The target is an Rpn family recombination-promoting nuclease/putative transposase from Succinatimonas hippei.

Target sequence, possibly a single domain: LNDAFFKNLFGRPGHEKYLISLLNSMFESFHQGRRIVIQTLSYLNREIDPITDNGKACRMDLMAQIDDGSIIDIEIQLLNSSSNTIRKRTLYYFSKLYERGIKSGDDYVNLRPCIMVNIVNFKLDEDEEFLSRYQLRKYNHDRILNDDIDFFFIELLS

Starting minibinder: SEEEEIEEEVRLLKLLYKFLYMIARNDKETLRAIREIMLEWVRENYGDDYADEMEDFMDFVEELFN

Folding the sequences together gives this model.
């Protein structure tokens, strides 16, 4: 039900500006790494074909493509779930989305960033932050491998 | 029970509204849309009493952050 509301508000044709406003406000909270500012966005089909994959069938809550071709997936998990389950699921969804971004014969440079946004009703870490961003970083350095893996978590705590 | 499930869903929508208000407080057009769409959704799915309760909560959140 809560994902149905989210789709009714943010995933409805003509409501792109509301989703853009939400996402830009979230991105503005992070001052390091890739700066993301969305001007336009297109909704994408959120069904991933289960027939050609030996893995699980996937139906994402909301998926869109933004100005630079990056894919954004937004998932809402408010029912009881473990941090480990959500961490693994977001990696699995990223893998499926990233793999779909390239066809046989294409250069790997055509792969597009996949931005994974997870809205949860539990704490992921022991800290008090409710917005967090995870990227791949060179060990013991401040260097990010690339922008293609960009995971955001929103913790809805009272 | 079914009533307990509705109350939990309304509670989660309240948390969501509070979050959306905090993150998008500088975009009054978006906040107005969120409020109206959420109230209509609550009324249609849970009835007038819960929609009135949600509206009171939204008023409280807006006053708290002004």
């Amino acid at each position: 039900l809560n994902d149905a509301f989210f789709k009714n508000l943010f995933g409805r044709p003509g409501h792109e500006k509301y989703l853009i406003s939400l996402l830009n406000s979230m991105f503005e909270s992070f001052h390091q790494g890739r700066r993301i500012v969305i001007q336009t966005l297109s909704y994408l089909n959120r069904e991933i074909d289960p027939i050609t994959d030996n893995g699980k069938a996937c139906r994402m809550d909301l998926m869109a493509q933004i100005d630079d071709g990056s894919i954004i997936d937004i998932e809402i998990q408010l029912l009881n779930s473990s941090s480990n389950t959500i961490r693994k699921r977001t990696l699995y969804y990223f893998s499926k989305l990233y793999e779909r971004g390239i066809k046989s014969g294409d250069d790997y440079v055509n792969l597009r960033p996949c931005i994974m946004v997870n809205i949860v009703n539990f704490k992921l870490d022991e800290d008090e932050e409710f917005l967090s961003r995870y990227q791949l970083r060179k060990y013991n350095h401040d260097r990010i491998l690339n922008d293609d893996i960009d995971f955001f978590f929103i913790e809805l705590l009272s | 029970s079914e009533e307990e499930e509705i109350e939990e869903e309304v509670r989660l929508l309240k948390l969501l509204y509070k979050f959306l208000y905090m993150i998008a407080r500088n975009d009054k057009e978006t906040l107005r849309a969120i409020r109206e769409i959420m109230l209509e959704w609550v009324r249609e799915n849970y009835g007038d009493d819960y929609a009135d309760e949600m509206e009171d909560f939204m008023d409280f959140v807006e006053e708290l952050f002004n």

All structures and binding changes here come from a prediction model's assessment of each variant, not from measurements.

## Design 1: L13I

Q: What does L13I, in the binder's first helix, do to binding?

A: It is predicted to improve binding, and this design becomes the parent. Leucine touches target N2 and F5, whereas isoleucine keeps F5 but leaves N2. In the second helix, binder I34 and I37 gain contact with target Y18, so the benefit may come from a small shift in how the binder sits.

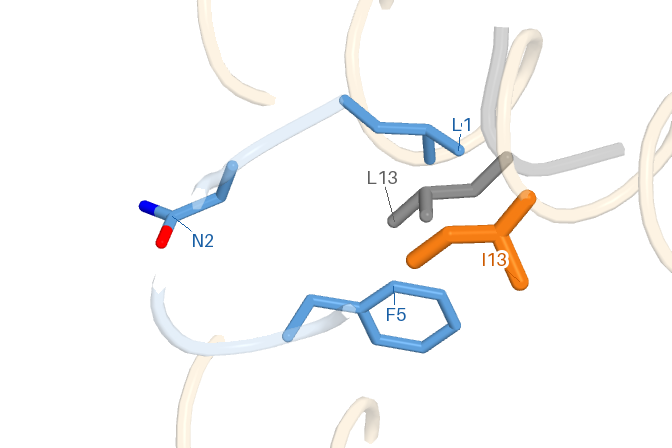
L13I beside target L1, N2 and F5, with the old side chain gray, the new one orange and target residues blue. Here and below, any dashes link polar atoms that lie close in one sampled model; the text follows the consensus of the predictions, so the two can differ.

## Design 2: L16A

Q: How does L16A, one helical turn along, compare with the parent?

A: The edit is predicted to impair binding and is dropped. Leucine rests against target F5, but alanine only grazes target L156, and binder I34 loses target Y18. A methyl group is probably too short to cover this hydrophobic patch.

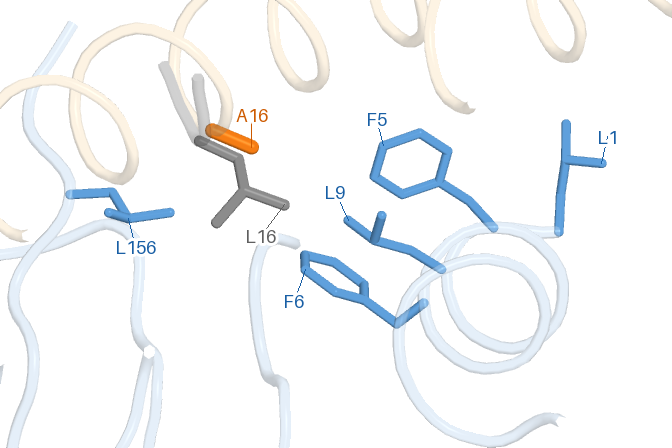
L16A with target L1, F5, F6, L9 and L156.

## Design 3: L12R+L15M+I23Y+A33V

Q: What follows from L12R+L15M+I23Y+A33V, spanning both helices?

A: The set is predicted to impair binding greatly, so the parent stays. Binder R12 trades target L1 for L79, and M15 loses target L157 and S158. Binder Y23 reaches target F130 and L131, both of which binder F19 loses, while binder L20 loses target F10. Tyrosine may be displacing its neighbor, though no edit is tested alone.

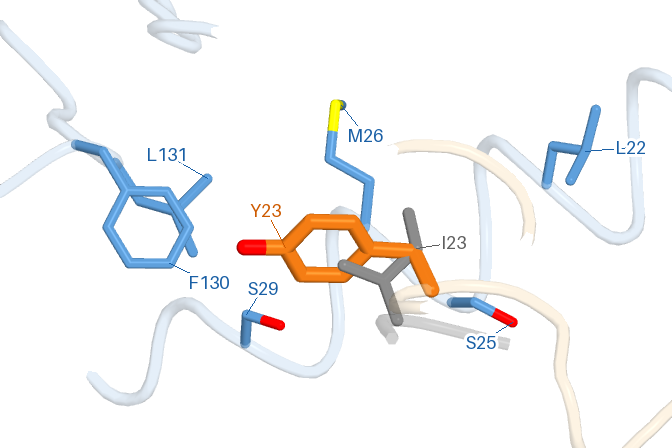
I23Y with target S25, M26, F130 and L131.

## Design 4: E9N

Q: Does E9N, early in the first helix, make a difference?

A: Predicted binding is about the same, and the edit is not kept. Glutamate touches target L1 and N2 and hydrogen bonds to the N2 backbone. The shorter asparagine bonds to the backbone of target L1 instead, apparently an even exchange.

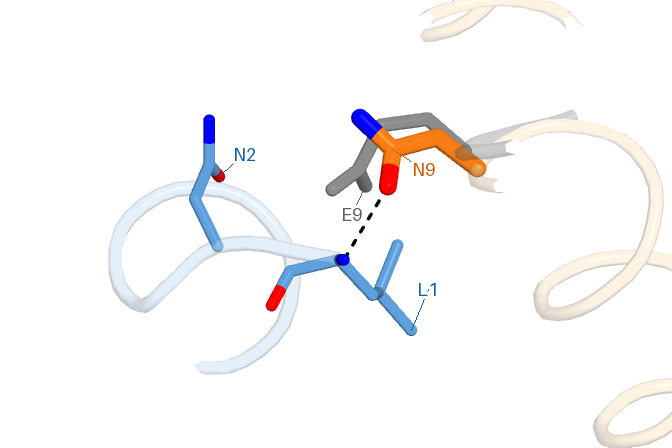
E9N next to target L1 and N2.

## Design 5: L12F

Q: What happens when L12F puts a ring on the first helix?

A: Little change in binding is predicted, so leucine stays. It touches target L1 and L78, whereas phenylalanine meets target F5, I76, L78 and L156. The broader hydrophobic contact brings no evident benefit.

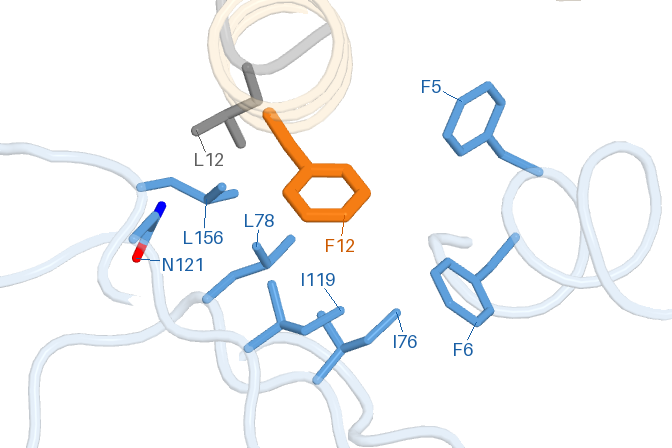
L12F among target F5, I76, L78 and L156.

## Design 6: L12E+K18R+T30A+A33G

Q: How does the binder fare with L12E+K18R+T30A+A33G?

A: Together these edits are predicted to improve binding, and all four enter the parent. Binder E12 keeps leucine's contacts with target L1 and L78 and adds a hydrogen bond to the L1 backbone. Where lysine only brushes target L157, R18 bonds to the backbone of target L156. In the second helix, the smaller A30 and G33 ease away from target Y18. Either the new bonds or the reduced bulk could help, and this design cannot separate them.

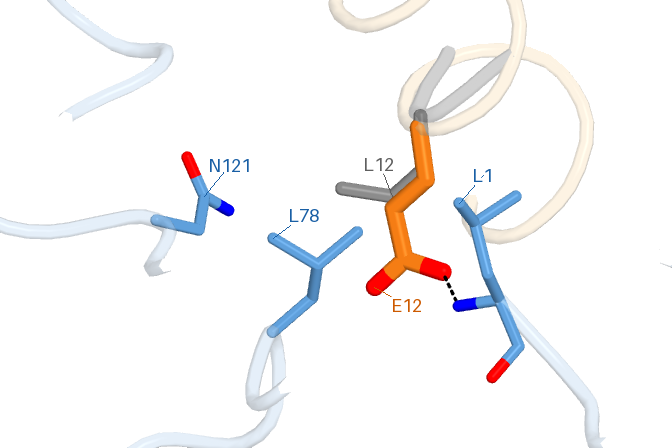
L12E with target L1, L78 and N121.

## Design 7: E9P+I23L+A30I+W41H

Q: What is the effect of E9P+I23L+A30I+W41H?

A: It is predicted to impair binding severely, and the parent is retained. Binder P9 gives up target L1 and N2, and H41 holds target F5 but loses A4 and N8. Binder L23 and I30 gain contacts, yet binder L16 loses target F5. Proline may disturb the helix and histidine covers less surface than tryptophan, but their shares of the loss are unknown.

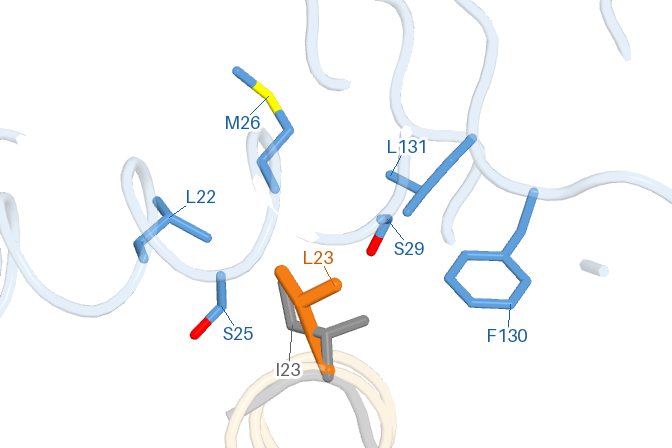
I23L near target L22, S25 and M26.

## Design 8: A30S

Q: Does adding a hydroxyl to the second helix with A30S matter?

A: The prediction is essentially unchanged, and alanine remains. Serine sits against target Y18, whereas alanine only skims target Y18 and S21. Either small side chain seems to fit.

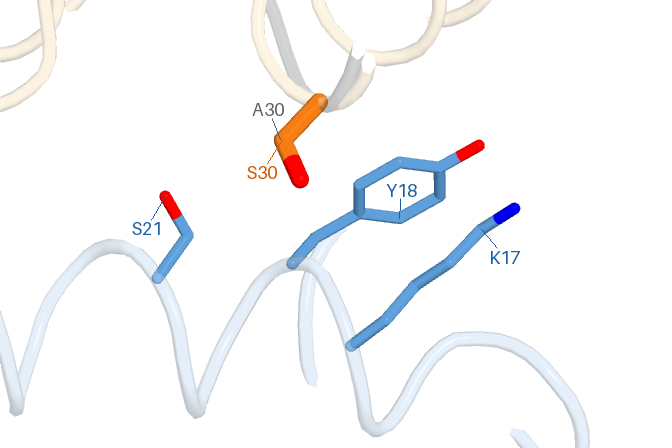
A30S facing target K17, Y18 and S21.

## Design 9: M22L

Q: What about M22L, near the end of the first helix?

A: Binding is predicted to hold steady, and the parent stays. Methionine lies against target F130, while leucine finds no lasting partner. Binder I23 gains a backbone hydrogen bond to target S25, which may compensate, or the lost contact may simply matter little.

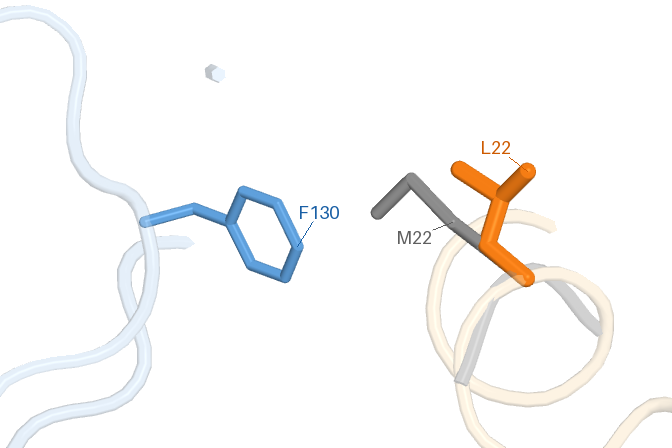
M22L beside target F130.

## Design 10: E12K

Q: What does reversing a charge with E12K do?

A: It leaves predicted binding much as it is and is not adopted. Lysine still touches target L1 and L78 but lacks glutamate's hydrogen bond, and the backbone bond between binder I23 and target S25 appears again. The sign of the charge seems unimportant here.

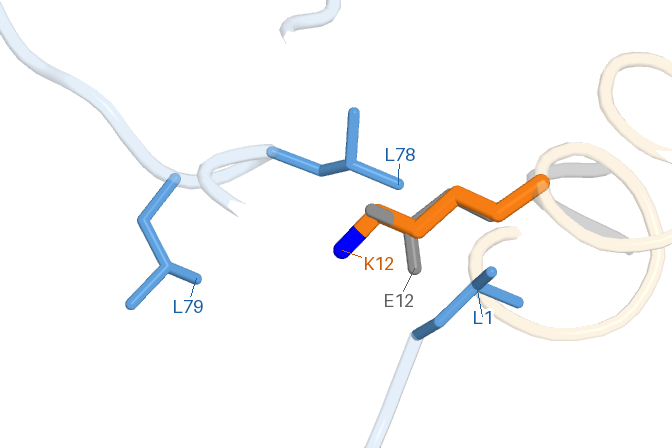
E12K with target L1, L78 and L79.

## Design 11: E12F+R18I+L20N+I37L

Q: How does E12F+R18I+L20N+I37L compare with the parent?

A: This combination is predicted to impair binding sharply and is discarded. Binder F12 spreads over more of the target, but both it and I18 forfeit hydrogen bonds to the target backbone. Binder N20 loses target F10 and scarcely reaches L22, while L37 keeps isoleucine's partners. A polar amide in a hydrophobic site makes L20N a plausible, though unproven, cause.

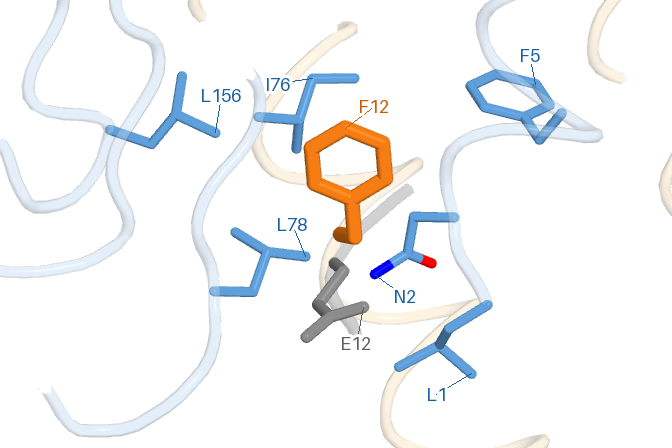
E12F among target N2, F5, I76, L78 and L156.

## Design 12: A24Q

Q: What comes of A24Q, in the loop between the binder's helices?

A: No real change in binding is predicted, so the edit is left out. Alanine hardly reaches target S21 and S25. Glutamine contacts target S21 and L22 and hydrogen bonds to S21, but the cost of taking its amide out of water may cancel the gain.

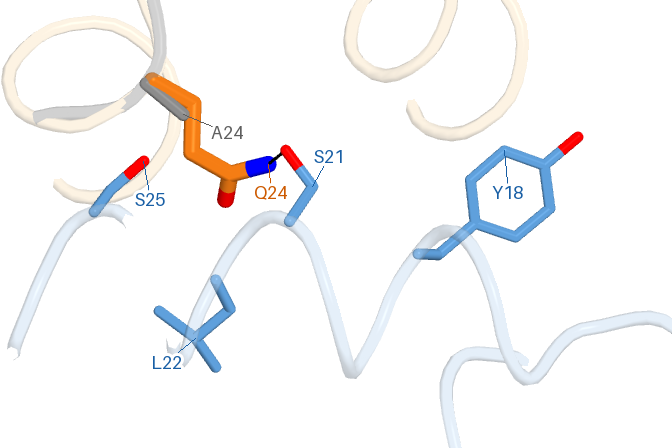
A24Q with target Y18, S21, L22 and S25.

## Design 13: E9Q+I13L+L16E+F19W

Q: What happens with E9Q+I13L+L16E+F19W, all in the first helix?

A: The edits are predicted to impair binding heavily, and none is kept. Binder Q9 loses target L1, L13 regains target N2, and E16 sets a charge against target F5. Binder W19 exchanges target F130 for L22 and I119, while binder L15 and L20 lose contacts. Burying glutamate is probably costly, consistent with L16A, though the bulky tryptophan may contribute too.

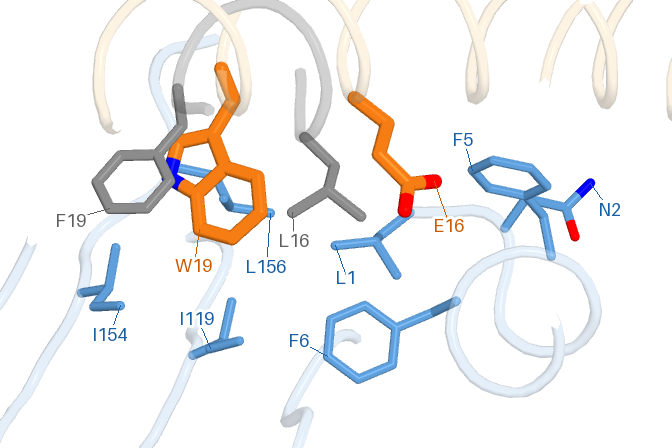
F19W and L16E with target F5, I119, I154 and L156.

## Design 14: W41I

Q: How does W41I, in the second helix, affect the design?

A: On its own it is predicted to impair binding, so tryptophan stays. The indole ring covers target A4, F5 and N8, whereas isoleucine swaps A4 for L9. Binder L16 also loses target F5, and E9 loses its bond to target N2. The broad ring may help seat both helices.

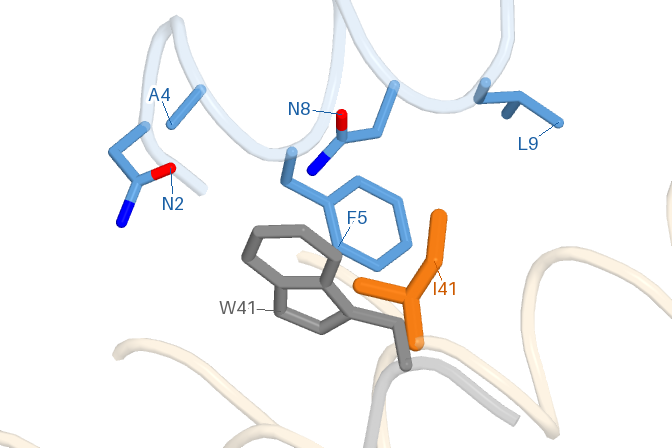
W41I against target A4, F5, N8 and L9.

## Design 15: E9F+L15F+L20V+D27N

Q: What results from E9F+L15F+L20V+D27N?

A: A large impairment of binding is predicted, and the parent stands. Binder F9 gains target F5 but loses the bond to target N2, and N27 loses the bond to target S21. Binder F15 largely withdraws from target L156 and L157, as V20 does from target F10 and L22. Any of these losses could contribute.

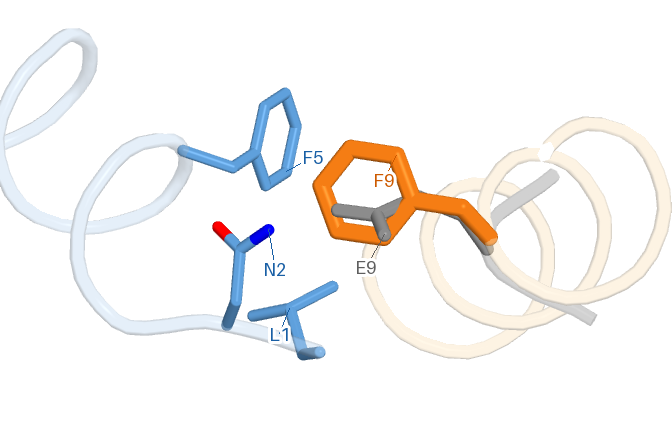
E9F beside target L1, N2 and F5.

## Design 16: E12L

Q: What does restoring the starting residue with E12L do?

A: Predicted binding barely moves, and glutamate is retained. Leucine keeps target L1 and L78 and adds N121, without the hydrogen bond. This suggests that the gain in design 6 owes more to its other edits than to L12E.

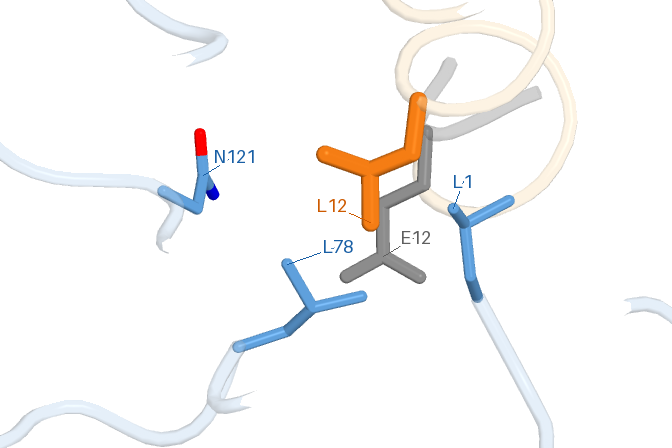
E12L with target L1, L78 and N121.

## Design 17: A24M

Q: How does the binder respond to A24M in its loop?

A: Methionine is predicted to improve binding and is carried forward. Unlike alanine, it settles against target S21 and L22. Binder I23 gains its backbone bond to target S25, while binder L15 loses target L157. That bond also appears in neutral designs, and glutamine reaches the same two partners without benefit, so methionine's nonpolar character is the likelier explanation.

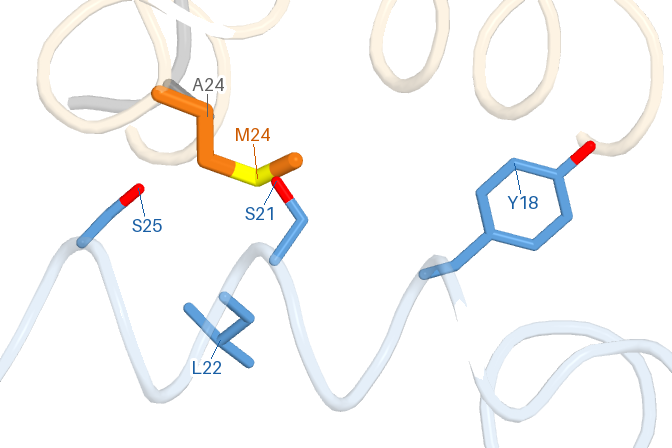
A24M with target Y18, S21, L22 and S25.

## What the predictions favor

Design 17 is the best overall. It carries L12E+L13I+K18R+A24M+T30A+A33G and is predicted to bind far better than the starting minibinder, with a confidently modelled interface.

Final sequence: SEEEEIEEEVREIKLLYRFLYMIMRNDKEALRGIREIMLEWVRENYGDDYADEMEDFMDFVEELFN

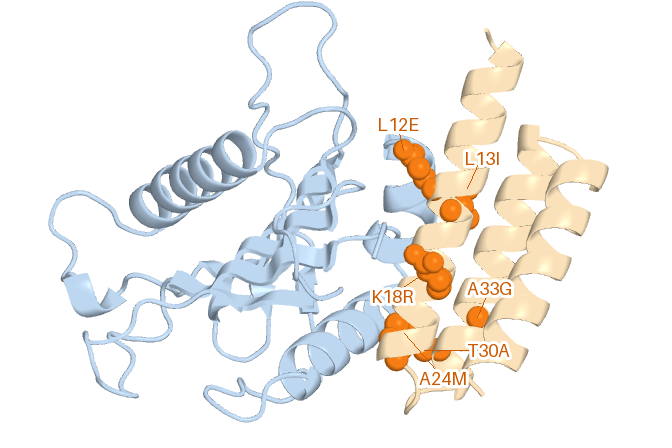
The final complex, with the target pale blue, the binder pale orange and side chains that differ from the start as orange spheres.

The predictions favor a hydrophobic face across both binder helices. Binder I13, L16, M38 and W41 surround target F5, and single edits support isoleucine at 13, leucine at 16 and tryptophan at 41. Binder F19 covers target F130, I154 and L156, and binder L20 meets target F10 and L22, though both are edited only in combinations. Binder I34 and I37 lie against target L9 and Y18, and loop position 24 benefits from a long nonpolar side chain reaching target L22.

At the edges, binder R18 bonding to the target backbone and small residues at 30 and 33 are favored as a group. Binder position 12 accepts leucine, phenylalanine, glutamate or lysine, and 9, 22 and 30 tolerate modest substitutions. The predictions argue against shrinking binder L16 or W41 and, less directly, against polar residues at 16 or 20, larger aromatics at 19 or 23, and proline within the first helix.